# Minibinder substitutions at the surface of a cupin protein

The target is a bacterial cupin domain-containing protein.

Target sequence: MNPEQPWIQIAPGIRRQTITTGATMYQMRAQLDAGGLLPEHQHPQDQITHVIKGRVRMMVNGEPRELSAGESLYLPGNTPHGAQAIEDTSVIDTFSPPRADYLAADAEAHRTAPPAPAG

Starting minibinder sequence: MTKEEREALRKRLIKKIEYHDALVALAPKYLAYLKKLYENGADKEDVKAMADMYINSLKHAKRLAKEAKEELKQ

A model of the two together, with the target as the first chain:
Amino acid sequence: MNPEQPWIQIAPGIRRQTITTGATMYQMRAQLDAGGLLPEHQHPQDQITHVIKGRVRMMVNGEPRELSAGESLYLPGNTPHGAQAIEDTSVIDTFSPPRADYLAADAEAHRTAPPAPAG
Amino acid sequence: MTKEEREALRKRLIKKIEYHDALVALAPKYLAYLKKLYENGADKEDVKAMADMYINSLKHAKRLAKEAKEELKQ
Repeated sequence: MNPEQPWIQIAPGIRRQTITTGATMYQMRAQLDAGGLLPEHQHPQDQITHVIKGRVRMMVNGEPRELSAGESLYLPGNTPHGAQAIEDTSVIDTFSPPRADYLAADAEAHRTAPPAPAG
Repeated sequence: MTKEEREALRKRLIKKIEYHDALVALAPKYLAYLKKLYENGADKEDVKAMADMYINSLKHAKRLAKEAKEELKQ
């Protein structure tokens, strides 16, 4: 059983939490408040986004692709994309290869967490 | 182009405008978020890189929204 990972804000109204990772793949939860917006970006990893709840507008190479609960989108590596939550939305994102940058950020969050109260 | 294709194009253009206009409108909140990261100990060069990337995205967003609005007028 993986230890619980921190929730990390990645934009106003948007946060992620690592679920698991292995040699070739990485998976996380993301929560987007309604109106939450992720600016266009890209990464070398392939990505699959699956909507658990809500509705999100994915911008893929500048074109909108809206997803509702139960729908998925495959993003090949180095595809420019962004997101706009139409309502409160929860997704599972899967990446291959792993997001080493996100894993490093998880480790940093643990290192800088306030110490637990004494004893 | 069929009536259905024209309607689909118009809907796509409206969604592009909505996304890019929202990106422009986000600027004060995003800058406040970056300031908070810096105040909370984030590396100065990392915050600057994030700011530069966002500013570049704003330039593209303004142009793309303008282009989509012009295309919608057809």

All structures and changes in binding described here are computed predictions, not laboratory measurements.

## Charged and nonpolar contacts along helix 1

Against the target, the K16S variant is predicted to perform worse than the starting design, which remains the incumbent. Lys16, on the binder's first helix, forms a salt bridge with target Glu63 and rests against target Pro64. Serine only grazes target Met59, and is probably too short to replace that charge pair with a hydrogen bond.

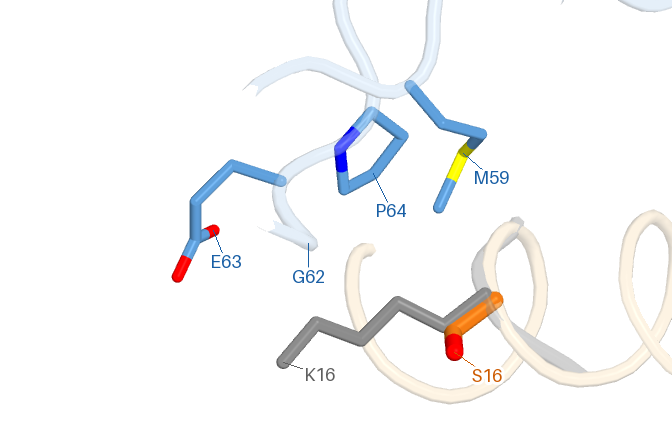
K16S beside target Met59, Glu63 and Pro64, with the old side chain gray, the new one orange and target residues blue. Each close-up shows one of several predicted models, with close polar atoms joined by dashes; the text counts only contacts that most of the models share.

With A22R, L26V and Y33L, the modelled complex seems far more loosely bound. In the incumbent, binder Ala22 and Leu26 lie by target Leu37, while binder Tyr33 covers target Gln9, Ala11 and Pro12 and hydrogen-bonds to the Gln9 backbone. The variant has no reliable placement. Crowding by arginine or lost reach at the other positions could be responsible.

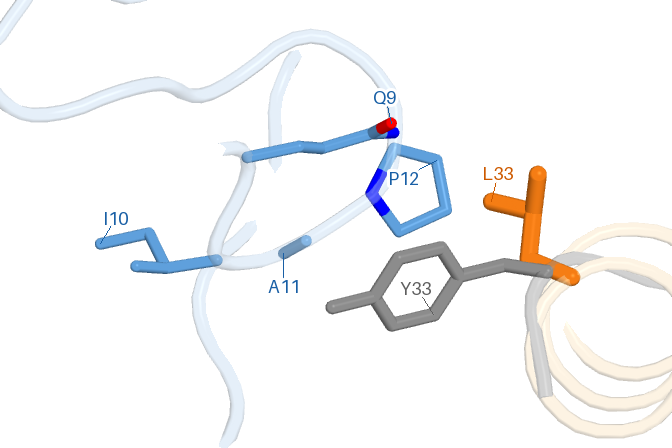
Y33L, overlaid on the earlier pose, beside target Gln9 through Pro12.

The complex with the binder bearing K15T is predicted to be far looser than with the incumbent. Binder Lys15 lies against target Arg57, Pro64 and Glu66. Threonine loses the Glu66 contact, although binder Tyr30 gains one with target Ala11. A long, positive side chain may suit the nearby acid, but the contacts hardly explain so large a drop.

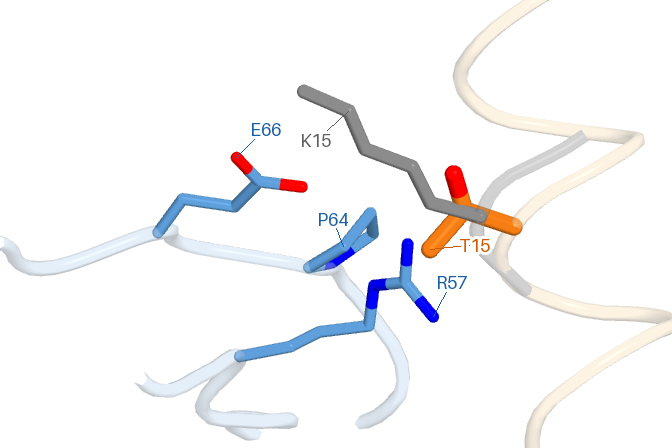
K15T beside target Arg57, Pro64 and Glu66.

## The surface around target Met59

The Y19D variant is expected to perform far worse than the incumbent. Binder Tyr19 nestles among target Leu37, Met59, Ala83 and Gln84 and hydrogen-bonds to the backbone of target Leu38 and Glu40. With aspartate, no dependable binding arrangement emerges. A short, charged group probably can neither cover this largely nonpolar patch nor reach the backbone beyond it.

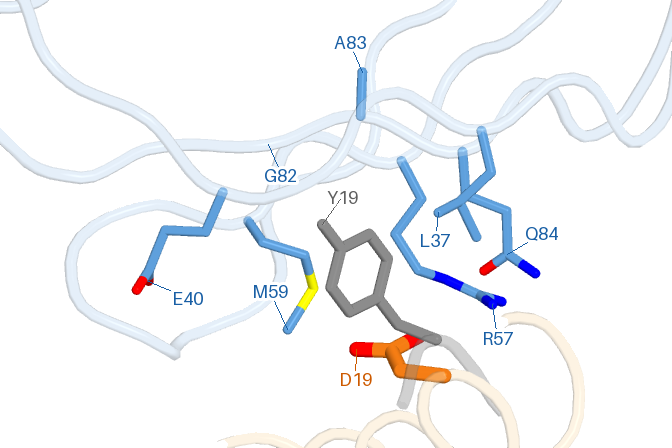
Y19D, overlaid on the earlier pose, among target Leu37, Glu40, Met59 and Gln84.

With K16L, Y19H and L23V, the computed complex appears much more weakly bound, and its geometry is uncertain. The binder gives up the charge that pairs with target Glu63, the central tyrosine, and a leucine touching target Leu37 and Pro39. Any of these losses could contribute.

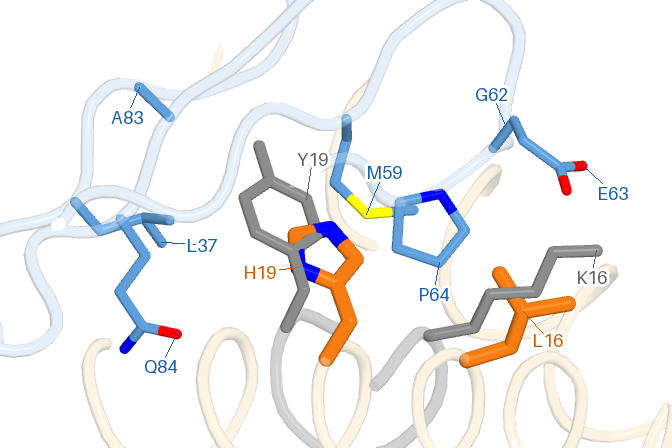
Y19H and K16L near target Leu37, Met59, Glu63 and Pro64.

The binder bearing R12F, K16I and Y19L is predicted to form a far looser complex. Binder Arg12 and Lys16 both form salt bridges with target Glu63, which nonpolar replacements cannot do, and leucine lacks the ring and hydroxyl of binder Tyr19. The variant cannot be placed with confidence, suggesting that hydrophobic side chains alone do not replace these specific interactions.

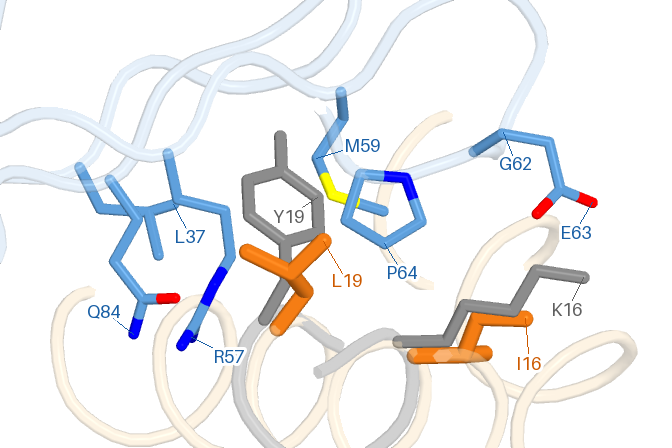
Y19L and K16I, overlaid on the earlier pose, near target Leu37, Met59, Glu63 and Pro64.

Against the target, the H20Y variant is predicted to perform better than the incumbent. Binder His20 only brushes target Met59, whereas tyrosine lies against both Met59 and target Glu40 and hydrogen-bonds to the latter. Its greater reach plausibly lets it combine packing with a polar contact. Elsewhere, binder Tyr19, Ala22 and Lys29 gain packing against target Glu40, Leu37 and Pro12, respectively. H20Y is carried forward.

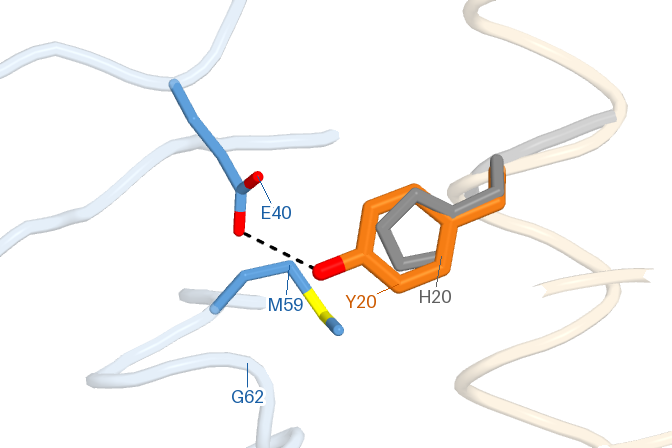
H20Y beside target Glu40, Met59 and Gly62.

With Y19I, the modelled complex seems far more loosely bound. The incumbent's Tyr19 touches target Leu37, Glu40, Met59 and Gly82 through Gln84 while keeping its backbone hydrogen bonds. The variant has no trustworthy pose. Isoleucine is nonpolar, but its short, branched shape probably fits poorly where a flat ring lay, and it offers no hydroxyl.

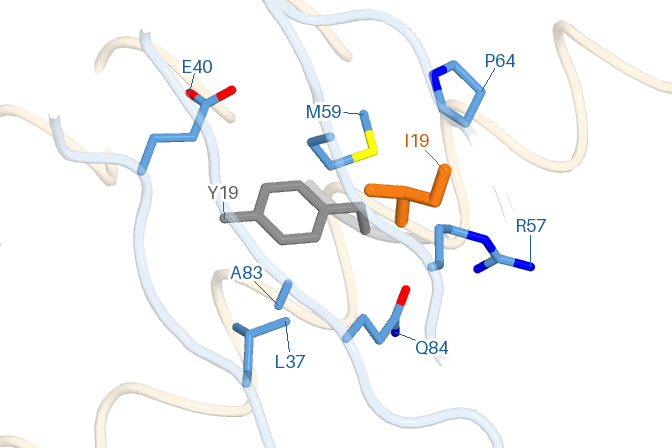
Y19I, overlaid on the earlier pose, among target Leu37, Glu40, Met59 and Ala83.

The complex bearing binder substitutions Y19L, K29W and Y30W is expected to be much looser than the incumbent's. Before the change, binder Lys29 and Tyr30 both meet target Pro12, and Tyr30 also meets target Pro39. Afterwards, the binder's position is unresolved. Losing its Tyr19 may be enough, though the bulky tryptophans could also interfere.

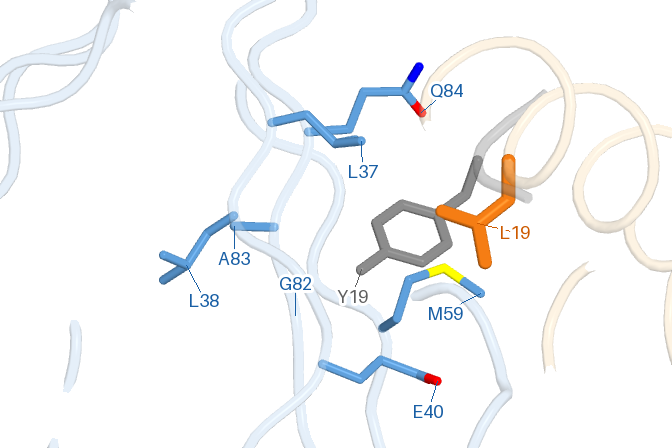
Y19L, overlaid on the earlier pose, among target Leu37, Leu38, Glu40 and Met59.

## Helix 2 and the target's loops

The M53H variant is predicted to outperform the incumbent. Met53, on the binder's second helix, makes no lasting contact with the target, while histidine hydrogen-bonds to the backbone of target Glu40. The polar ring seems to give this helix a hold on the loop that binder Tyr19 and Tyr20 already engage. Binder Ala22 loses its packing against target Leu37, but M53H joins H20Y in the incumbent.

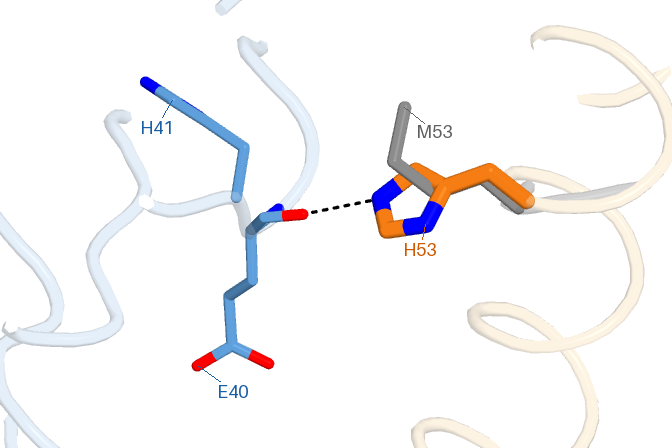
M53H beside target Glu40 and His41.

With Y30T, the computed complex seems far less tightly bound. Binder Tyr30, on helix 1, rests against target Pro12 and Pro39, whereas threonine merely skims Pro12. Aromatic rings pack well on prolines, so the likely cost is a broad face that spans both loops.

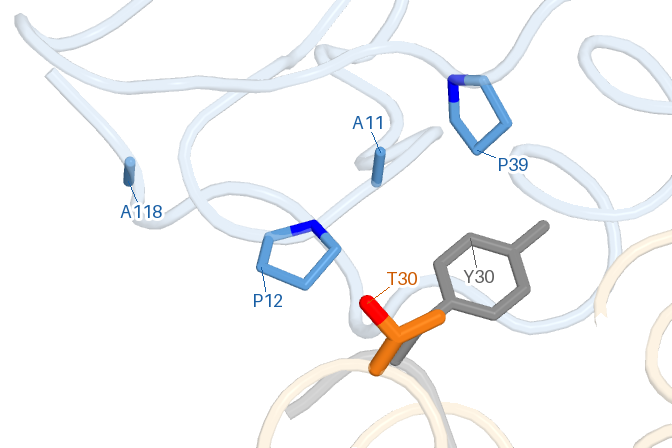
Y30T beside target Ala11, Pro12 and Pro39.

## The strands at target Leu37 and Gln84

The binder bearing A22G, L31F and L58A is predicted to form a tighter complex than the incumbent. Binder Ala22 lightly touches target Leu37 and Gln84, and glycine keeps only the faint Leu37 contact. Binder positions 31 (helix 1) and 58 (helix 2) have no persistent target contact before or after.

Elsewhere, binder Glu18 gains a backbone hydrogen bond with target Gln84, binder Leu26 shifts from target Leu37 to Pro39, and binder Tyr54 leaves that proline. The helices may settle a little differently, but no single substitution can be credited. All three are carried forward.

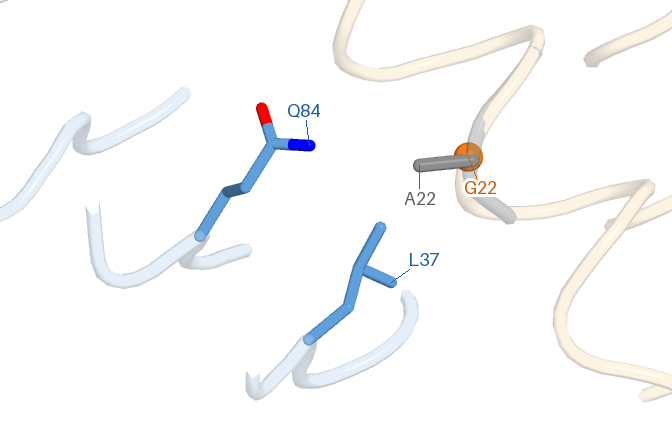
A22G beside target Leu37 and Gln84.

Against the target, the Y19W variant is expected to perform far worse than the incumbent. Tryptophan keeps most of the tyrosine's packing but loses the hydrogen bonds to the backbone of target Leu38 and Glu40. Binder Tyr20 also lets go of target Glu40 and Met59, although binder Leu26 regains target Leu37. An aromatic ring alone is apparently insufficient, and tyrosine's size and hydroxyl probably both matter.

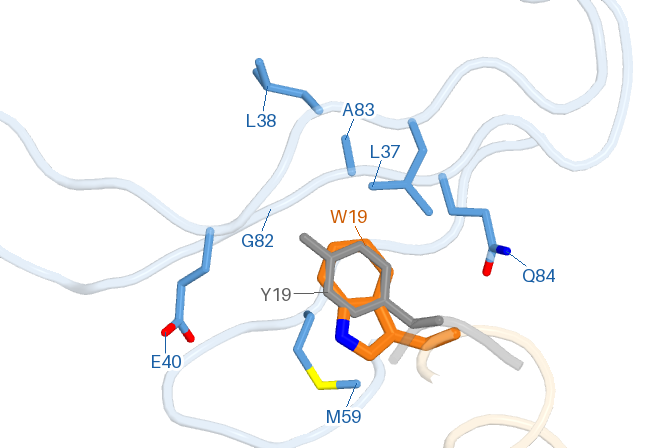
Y19W among target Leu37, Leu38, Glu40, Met59 and Gln84.

## Target Gln9 to Pro12 and the length of helix 1

With Y19H, K29H and Y33F, the modelled complex seems much more loosely bound. The incumbent's Tyr33 hydrogen-bonds to the backbone of target Gln9 and Ile10, which a phenylalanine side chain cannot do. Histidines replace binder Tyr19 at the central patch and binder Lys29 at target Pro12. No credible pose results, and the effects cannot be separated.

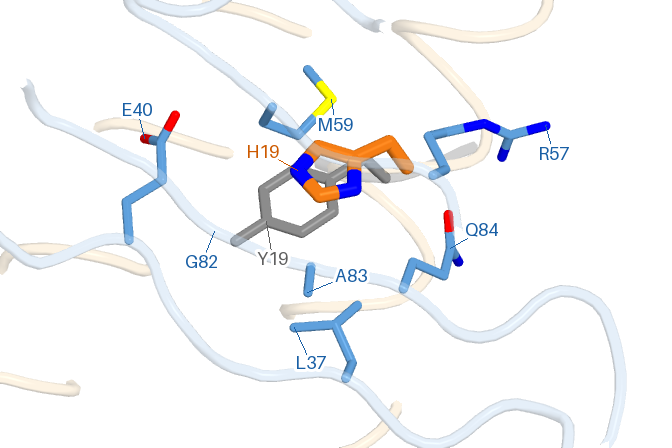
Y19H, overlaid on the earlier pose, among target Leu37, Glu40, Met59 and Gln84.

The complex with the binder bearing K15M, E18N and Y33T is predicted to be far looser. Binder Met15 keeps the lysine's packing partners, but Asn18 loses the salt bridge to target Arg57 and the hydrogen bond to target Gln84. Binder Thr33 still touches target Gln9 and Pro12, without the tyrosine's backbone hydrogen bonds. Losing polar anchors at well-separated points on the helix plausibly explains the decline.

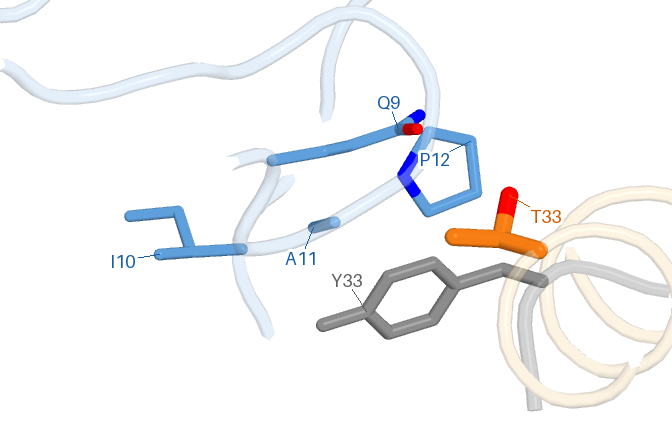
Y33T beside target Gln9, Ile10, Ala11 and Pro12.

The variant with Y20R, G22A and Y33W is predicted to perform far worse than the incumbent. Binder Arg20 keeps none of the tyrosine's hold on target Glu40 and Met59, and binder Tyr19 also loses Glu40. Restoring binder Ala22 coincides with the loss of Glu18's hydrogen bond to target Gln84. Binder Trp33 retains its packing but trades the backbone hydrogen bonds for bonding to target Gln9 itself. New packing on target Leu37 and Pro39 apparently does not compensate.

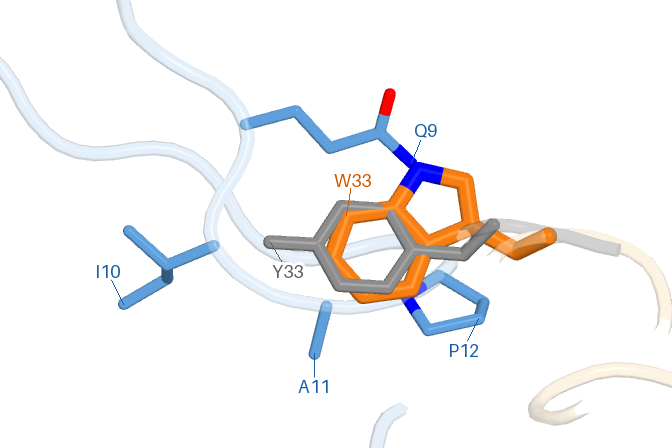
Y33W beside target Gln9, Ile10, Ala11 and Pro12.

## The interface as a whole

The best design carries H20Y, A22G, L31F, M53H and L58A. Its interface is modelled with confidence, and it is predicted to bind far better than the starting design.

Its sequence: MTKEEREALRKRLIKKIEYYDGLVALAPKYFAYLKKLYENGADKEDVKAMADHYINSAKHAKRLAKEAKEELKQ

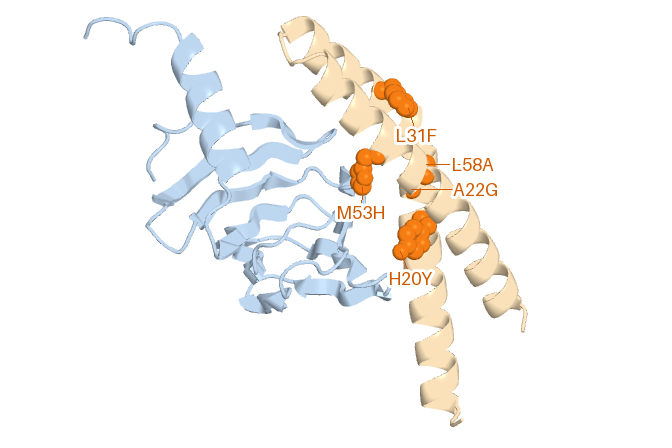
The final complex, with the target pale blue, the binder pale orange and side chains that differ from the start as orange spheres.

The predictions favor a binder whose first helix presents tyrosines along the target. Tyr19 has the strongest support: it covers the patch around target Leu37 and Met59 while bonding to nearby backbone, and every variant that replaces it fares far worse. Binder Tyr20 and His53 supply rings that hydrogen-bond at target Glu40, and binder Tyr30 spans target Pro12 and Pro39. Binder Tyr33 appears to suit the backbone of target Gln9 and Ile10, though it is never changed alone.

At the charged edge, the predictions favor long, positive side chains at binder positions 15 and 16, near target Glu66 and Glu63. Binder Arg12 and Glu18 pair with target Glu63 and Arg57, respectively, but their support comes from combined substitutions, as does that for binder Gly22, Phe31 and Ala58. The predictions argue against shortening the contacting lysines, removing complementary charges, or exchanging the interface tyrosines for side chains that lack their shape or hydroxyl.